# Lecture Notes: Swaps at a Nanobody–Acylphosphatase Interface

The target is an acylphosphatase from Synergistota, with this sequence: MTLIRKRFLVMGTVQGVGFRHFAARMAMKFGVTGWVRNLPDGAVEVHAQGEREAMDKMEQWLRKGPSSATVTRLVVLETPLKDGESSFAIRHH
The binder is a nanobody, numbered sequentially along the chain shown, and it starts as: QVQLVETGGGLVQPGGSLRLSCTASGFSFGIGVMTWYRQAPGKQRELVAVISGLGDYTNYTDSVRGRFTISRDNTKNMVYLQMNSLKPEDTAVYYCNVGYRLSWGQGTQVTVSS
Complex structures and binding outcomes alike are computed here, not measured.

1. The first trial makes two swaps in CDR2, V50I and D56S. In the starting design, V50 makes only marginal contact with target residues M1 and E51, and D56 only grazes target K29. What follows for predicted binding is impairment, so the starting design remains the incumbent. In the model I50 now rests against E51, S56 hydrogen-bonds to the backbone of K29, and binder L54 reaches M28, while N59 loses its packing on E51. These contacts do not explain the result, and the two swaps cannot be separated.

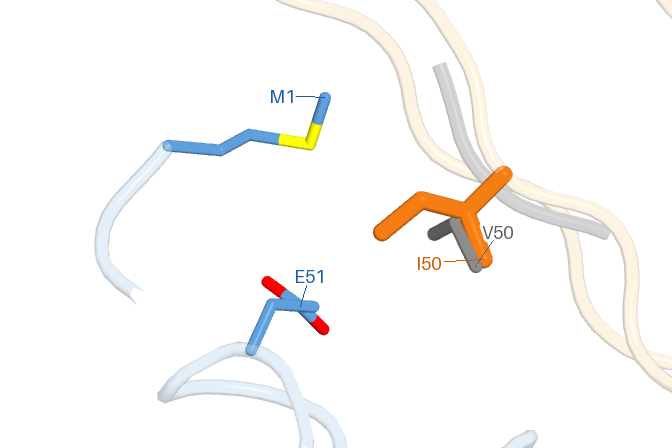
Close-up of V50I beside target residues M1 and E51, with the old side chain in gray, the new one in orange and the target's residues in blue. The close-ups each come from a single predicted structure, whose polar contacts are dashed; the description keeps to bonds found in a majority of the models.

2. This trial pairs Y57E in CDR2 with R101Q in CDR3. Y57 lies against target F30, A54 and K57 and hydrogen-bonds to E51; R101 packs against G84 in a target loop. If both swaps are introduced, the predicted verdict for binding is impairment, and the incumbent stands. E57 forms a salt bridge with target K57 but gives up the contacts with F30, A54 and E51, while Q101 still packs against G84. One new ion pair probably does not repay the lost aromatic surface, though the pairing leaves some doubt.

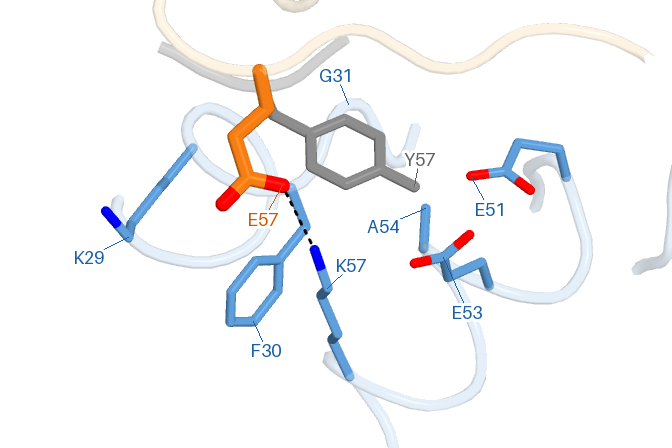
Close-up of Y57E, with target residues including F30, E51, A54 and K57.

3. Y57A tests the same CDR2 position alone. The tyrosine again starts with its packing on F30, A54 and K57 and its hydrogen bond to E51. Introducing Y57A into the binder is predicted to lower its affinity for the target, and the incumbent is kept. A57 only grazes K29 and F30. Elsewhere V50 packs on M1 and S52 hydrogen-bonds to the backbone of K29, but these gains do not rescue the design. The likely reason is size: alanine is too small to replace the ring, and it has no side-chain hydroxyl.

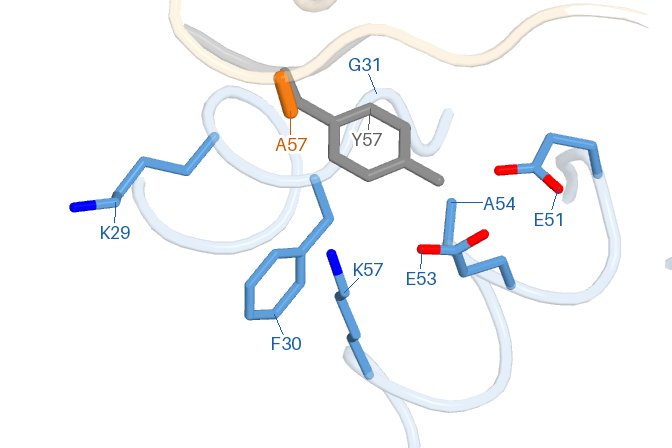
Close-up of Y57A, with target residues including K29, F30, E51, A54 and K57.

4. Here V50H in CDR2 is combined with Y100D in CDR3. V50 has its marginal contact with M1 and E51. Y100 packs on target L3, T33 and G50, and its side chain hydrogen-bonds to the backbone of G31. Judged against the incumbent, the pair is predicted to confer greatly diminished binding, and it is dropped. The model finds no placement it trusts, so there are no new contacts to read. Replacing a broad aromatic ring with a small charged group may be part of the trouble, but V50H could also contribute.

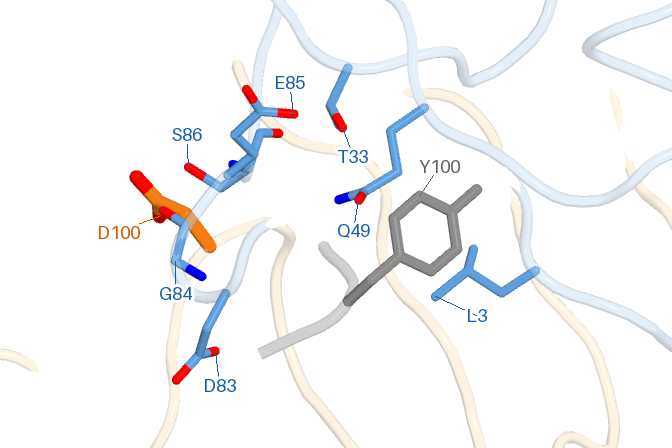
Close-up of Y100D laid onto the earlier design's pose, with target residues including L3, T33, Q49 and D83.

5. Y100N now changes that CDR3 position by itself. The tyrosine it replaces packs on L3, T33 and G50 and bonds to the backbone of G31. The swap makes predicted binding weaker, and the incumbent stays. N100 keeps only the packing on L3. Asparagine is polar, but it is smaller than tyrosine and has no ring, which probably explains the lost coverage of T33 and G50.

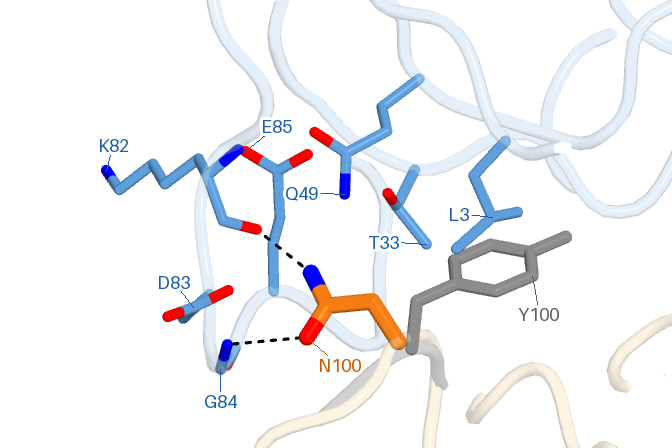
Close-up of Y100N, with target residues including L3, T33, Q49 and D83.

6. The binder is changed by N59I, in CDR2. N59 packs on M1 and E51 and hydrogen-bonds to both E51 and E53, two acidic residues of the target. What follows for predicted binding is severe impairment, and the incumbent is unchanged. No reliable docked arrangement emerges, so the new side chain's contacts are unknown. A plausible reason is polarity: isoleucine's side chain cannot hydrogen-bond to the two glutamates.

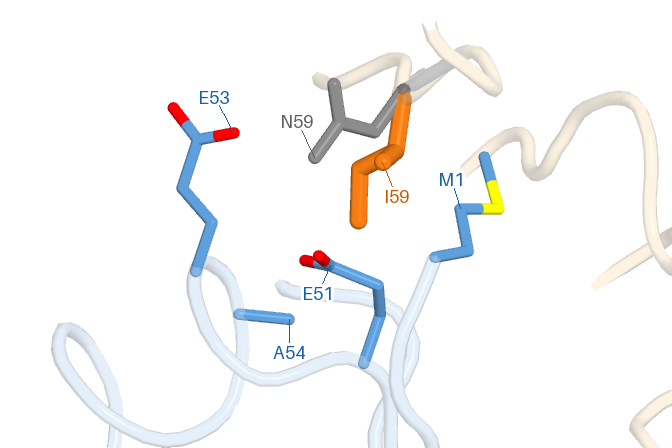
Close-up of N59I, with target residues M1, E51, E53 and A54.

7. Two CDR3 swaps come together, V98Y and L102D. V98 packs on target S86; L102 packs on D83 and also hydrogen-bonds to it through its own backbone. If the pair is introduced, the predicted verdict for binding is impairment, and the incumbent holds. Y98 still packs on S86, and D102 keeps the backbone hydrogen bond but loses the packing. Placing one negative charge beside another, at D83, is a likely cost, although V98Y has not been tested alone.

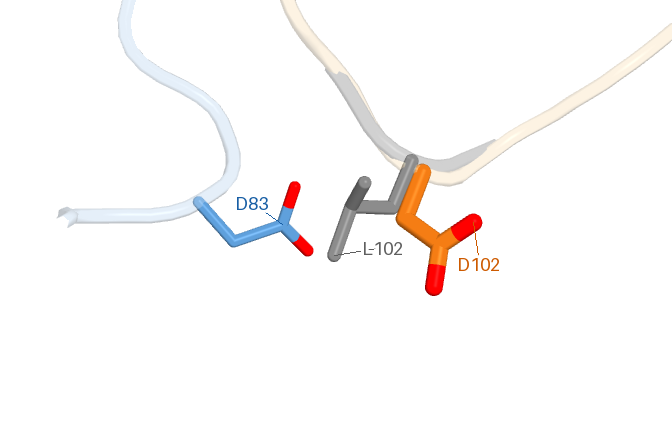
Close-up of L102D beside target residue D83.

8. R101N is a single swap in CDR3. R101 packs on G84 and makes no other listed contact. Introducing R101N into the binder is predicted to raise its affinity for the target, so the design carrying N101 becomes the incumbent. N101 keeps the packing on G84 and adds side-chain hydrogen bonds to the backbone of G84 and E85. The compact, polar amide seems better suited to this exposed loop backbone than the long arginine.

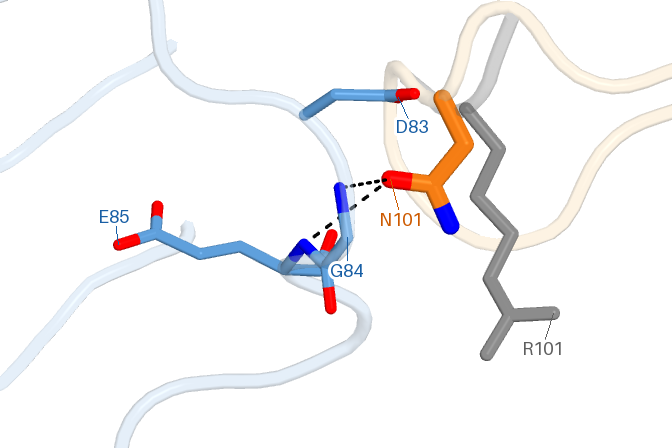
Close-up of R101N, with target residues D83, G84 and E85.

9. Y100T and N101D alter neighboring CDR3 positions. Y100 has its packing on L3, T33 and G50 and its bond to the G31 backbone; N101 has its newly gained bonds to G84 and E85. Judged against the incumbent, the pair is predicted to confer much diminished binding, and N101 is retained. The model offers no dependable pose. Losing the tyrosine ring and adding a negative charge close to D83 and E85 may both hurt, but their shares cannot be told apart.

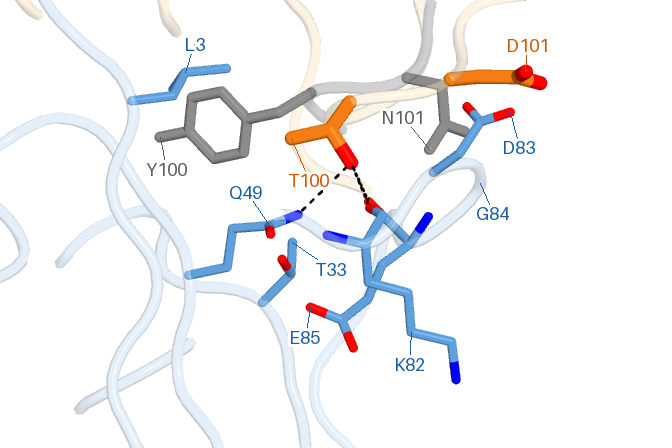
Close-up of Y100T and N101D, with target residues including L3, T33, D83, G84 and E85.

10. In CDR2, S52M is joined by Y57I. S52 lightly touches M28, K29 and G31, while Y57 packs on F30, A54 and K57 and hydrogen-bonds to E51. Together the swaps make predicted binding far weaker, and the incumbent remains. The complex is not placed with confidence, so neither new side chain can be assigned contacts. Isoleucine is greasy but lacks tyrosine's ring and hydroxyl, a possible factor alongside the bulkier residue at 52.

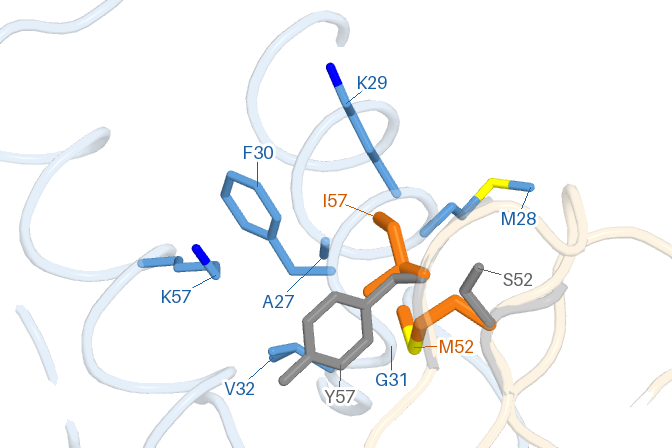
Close-up of Y57I and S52M laid onto the earlier design's pose, with target residues including M28, K29, F30 and K57.

11. Position 100 is changed again, this time by Y100K. The tyrosine's contacts are as before: L3, T33, G50 and the backbone of G31. What follows for predicted binding is a large impairment, and the incumbent is kept. The pose is too uncertain to interpret. Lysine is long and positively charged, yet it cannot supply the flat aromatic surface that the incumbent uses here, which is the probable weakness.

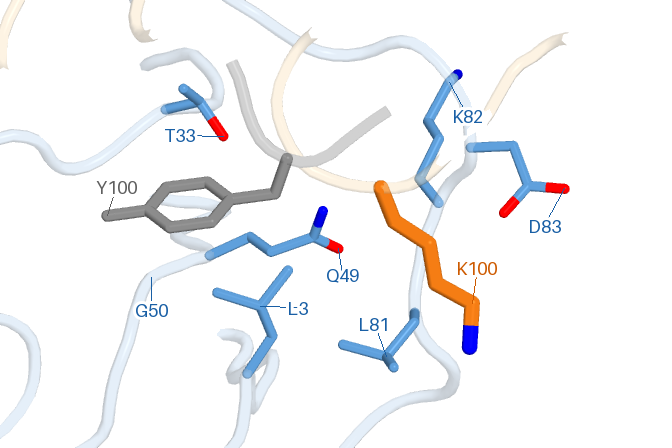
Close-up of Y100K, with target residues including L3, T33, Q49, G50 and D83.

12. S52D is a single swap in CDR2, where the serine only brushes M28, K29 and G31. If it is introduced, the predicted verdict for binding is severe impairment, and S52 stays. This is instructive, because a negative charge near target K29 might look attractive on paper. With no trustworthy pose, the contacts cannot explain the result.

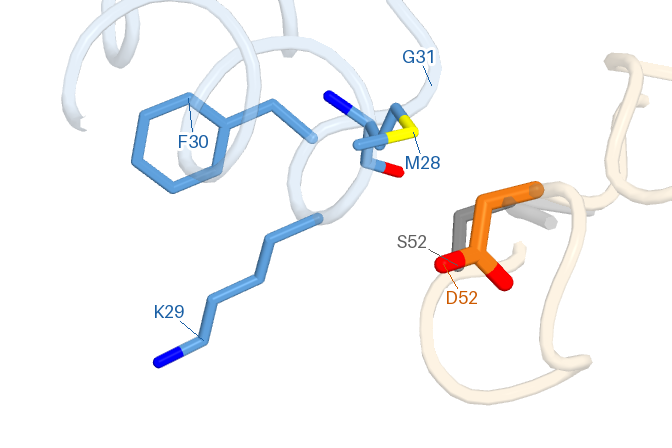
Close-up of S52D, with target residues M28, K29, F30 and G31.

13. I31T changes CDR1, where I31 packs on target M28. Introducing it is predicted to keep the binder's affinity for the target about the same, so the incumbent is not replaced. T31 has no lasting contact with the target, but L54 of the binder now packs on M28. That substitute greasy contact may offset the loss.

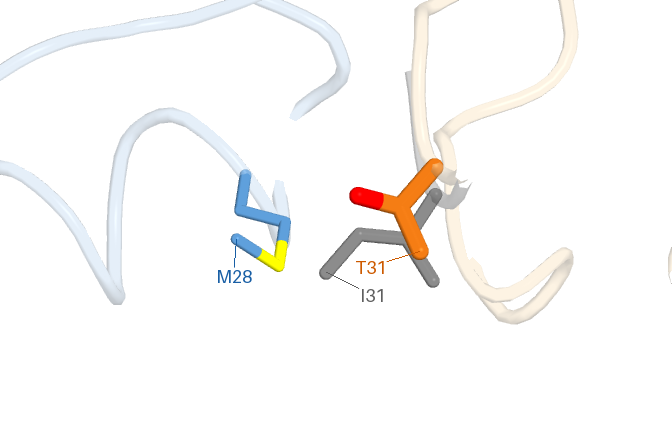
Close-up of I31T beside target residue M28.

14. L102R returns to the end of CDR3. In the incumbent, L102 makes a backbone hydrogen bond to D83. Judged against that design, L102R is predicted to confer improved binding, and R102 is carried forward. R102 keeps the backbone bond, packs on L81 and D83, and forms a salt bridge with D83. Some contacts of Y57 and N101 are lost, but opposite charges meeting at D83 probably outweigh them.

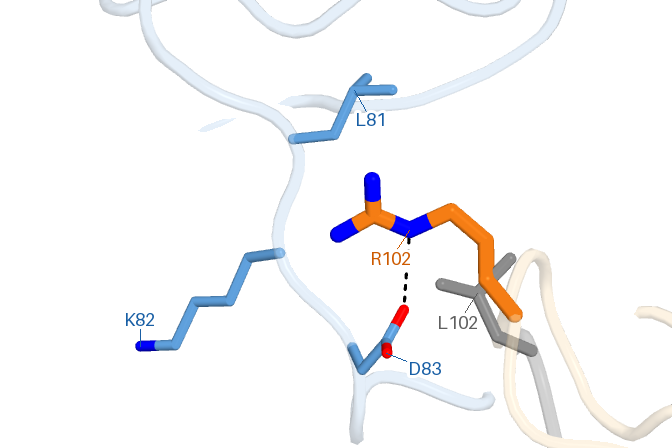
Close-up of L102R, with target residues L81, K82 and D83.

15. Y100R is tried with R102 in place. Y100 now touches L3, T33, Q49 and G50 and still bonds to the G31 backbone. The swap makes predicted binding much weaker, and the incumbent stands. R100 packs on L3 and L81, forms a salt bridge with D83 and makes a backbone-to-backbone hydrogen bond with G84. However, R102 loses its backbone bond to D83, and N101 loses its bond to G84. A new charge pair apparently cannot make up for the missing ring and the disturbed neighbors.

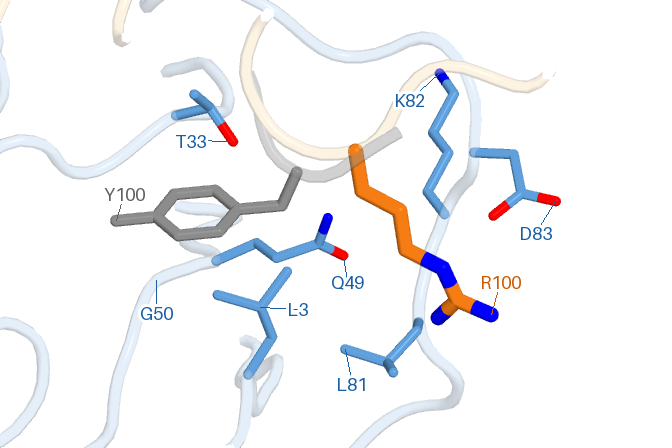
Close-up of Y100R, with target residues including L3, T33, Q49, G50 and D83.

16. V33P in CDR1 is combined with L54F in CDR2. V33 packs on G31 and T33 and shares a backbone-to-backbone hydrogen bond with S86; L54 has no steady contact. What follows for predicted binding is enhancement, and the double swap becomes the incumbent. P33 keeps its packing but loses the bond to S86, while F54 packs on M28. Y57 and N101 gain contacts, though R102 loses its salt bridge with D83. F54's added greasy surface is a reasonable explanation, but the swaps were not tested separately.

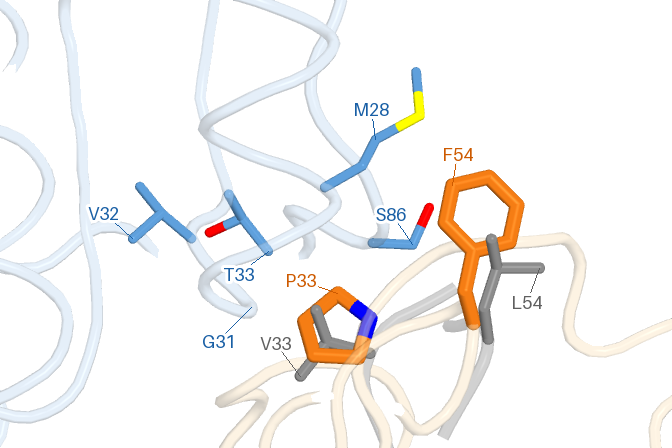
Close-up of V33P and L54F, with target residues M28, G31, V32, T33 and S86.

17. Y100S and R102M both fall in CDR3. Y100 packs on L3, T33 and G50 and bonds to the G31 backbone; R102 holds D83 through a backbone hydrogen bond. If both are introduced, the predicted verdict for binding is severe impairment, and the incumbent survives. S100 gains several hydrogen bonds, including one to Q49, but none of the tyrosine's packing. M102 merely grazes G84, and N101 loses its contacts with G84 and E85. More hydrogen bonds evidently need not mean a better interface; the lost ring is a likely cause, with R102M a possible contributor.

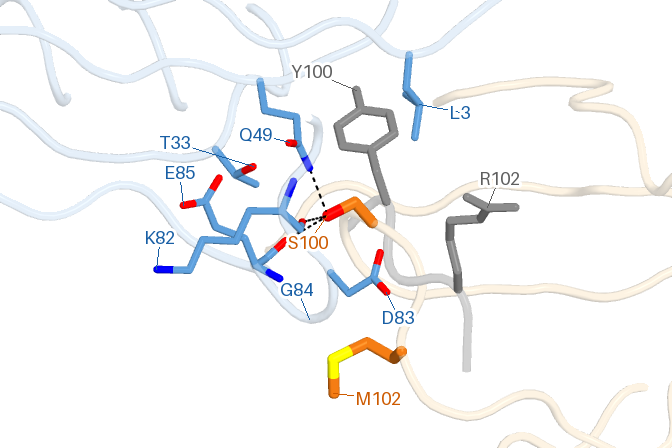
Close-up of Y100S and R102M, with target residues including L3, T33, Q49, D83 and G84.

The overall best is therefore the design from trial 16, carrying V33P, L54F, R101N and L102R, and its predicted binding is far better than the starting design's: QVQLVETGGGLVQPGGSLRLSCTASGFSFGIGPMTWYRQAPGKQRELVAVISGFGDYTNYTDSVRGRFTISRDNTKNMVYLQMNSLKPEDTAVYYCNVGYNRSWGQGTQVTVSS

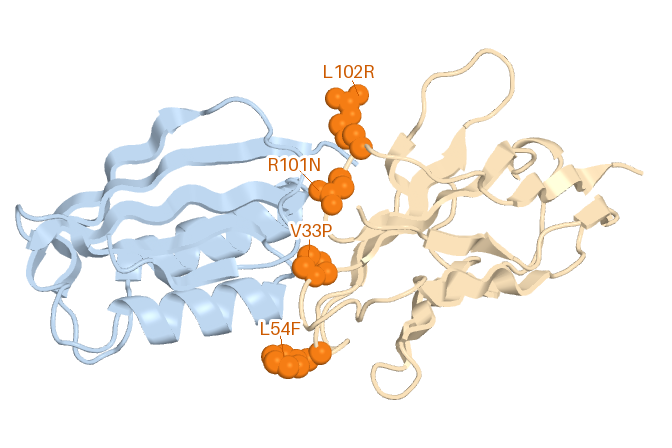
The whole final complex, with the target in pale blue, the binder in pale orange and the side chains that differ from the start as orange spheres.

What does this target want from a binder? The predictions favor an aromatic, hydrogen-bonding tyrosine at position 100, over L3, T33 and G50; every replacement tried there scores worse, whether small, polar or charged. They also favor tyrosine at 57, against F30, A54 and K57, and a polar asparagine at 59, facing E51 and E53. At 101, a short amide suits the G84–E85 backbone better than arginine. At 102, a positive charge near D83 looks favorable, although the final model keeps only the backbone bond there; a negative charge is best avoided, with some doubt because L102D was tested alongside another swap. Near M28, greasy side chains at 31 and 54 are reasonable, but I31 appears replaceable, and the benefit of F54 is not separated from that of P33. Position 52 is best left as a small serine: aspartate fares badly alone, and methionine fares badly in a pair.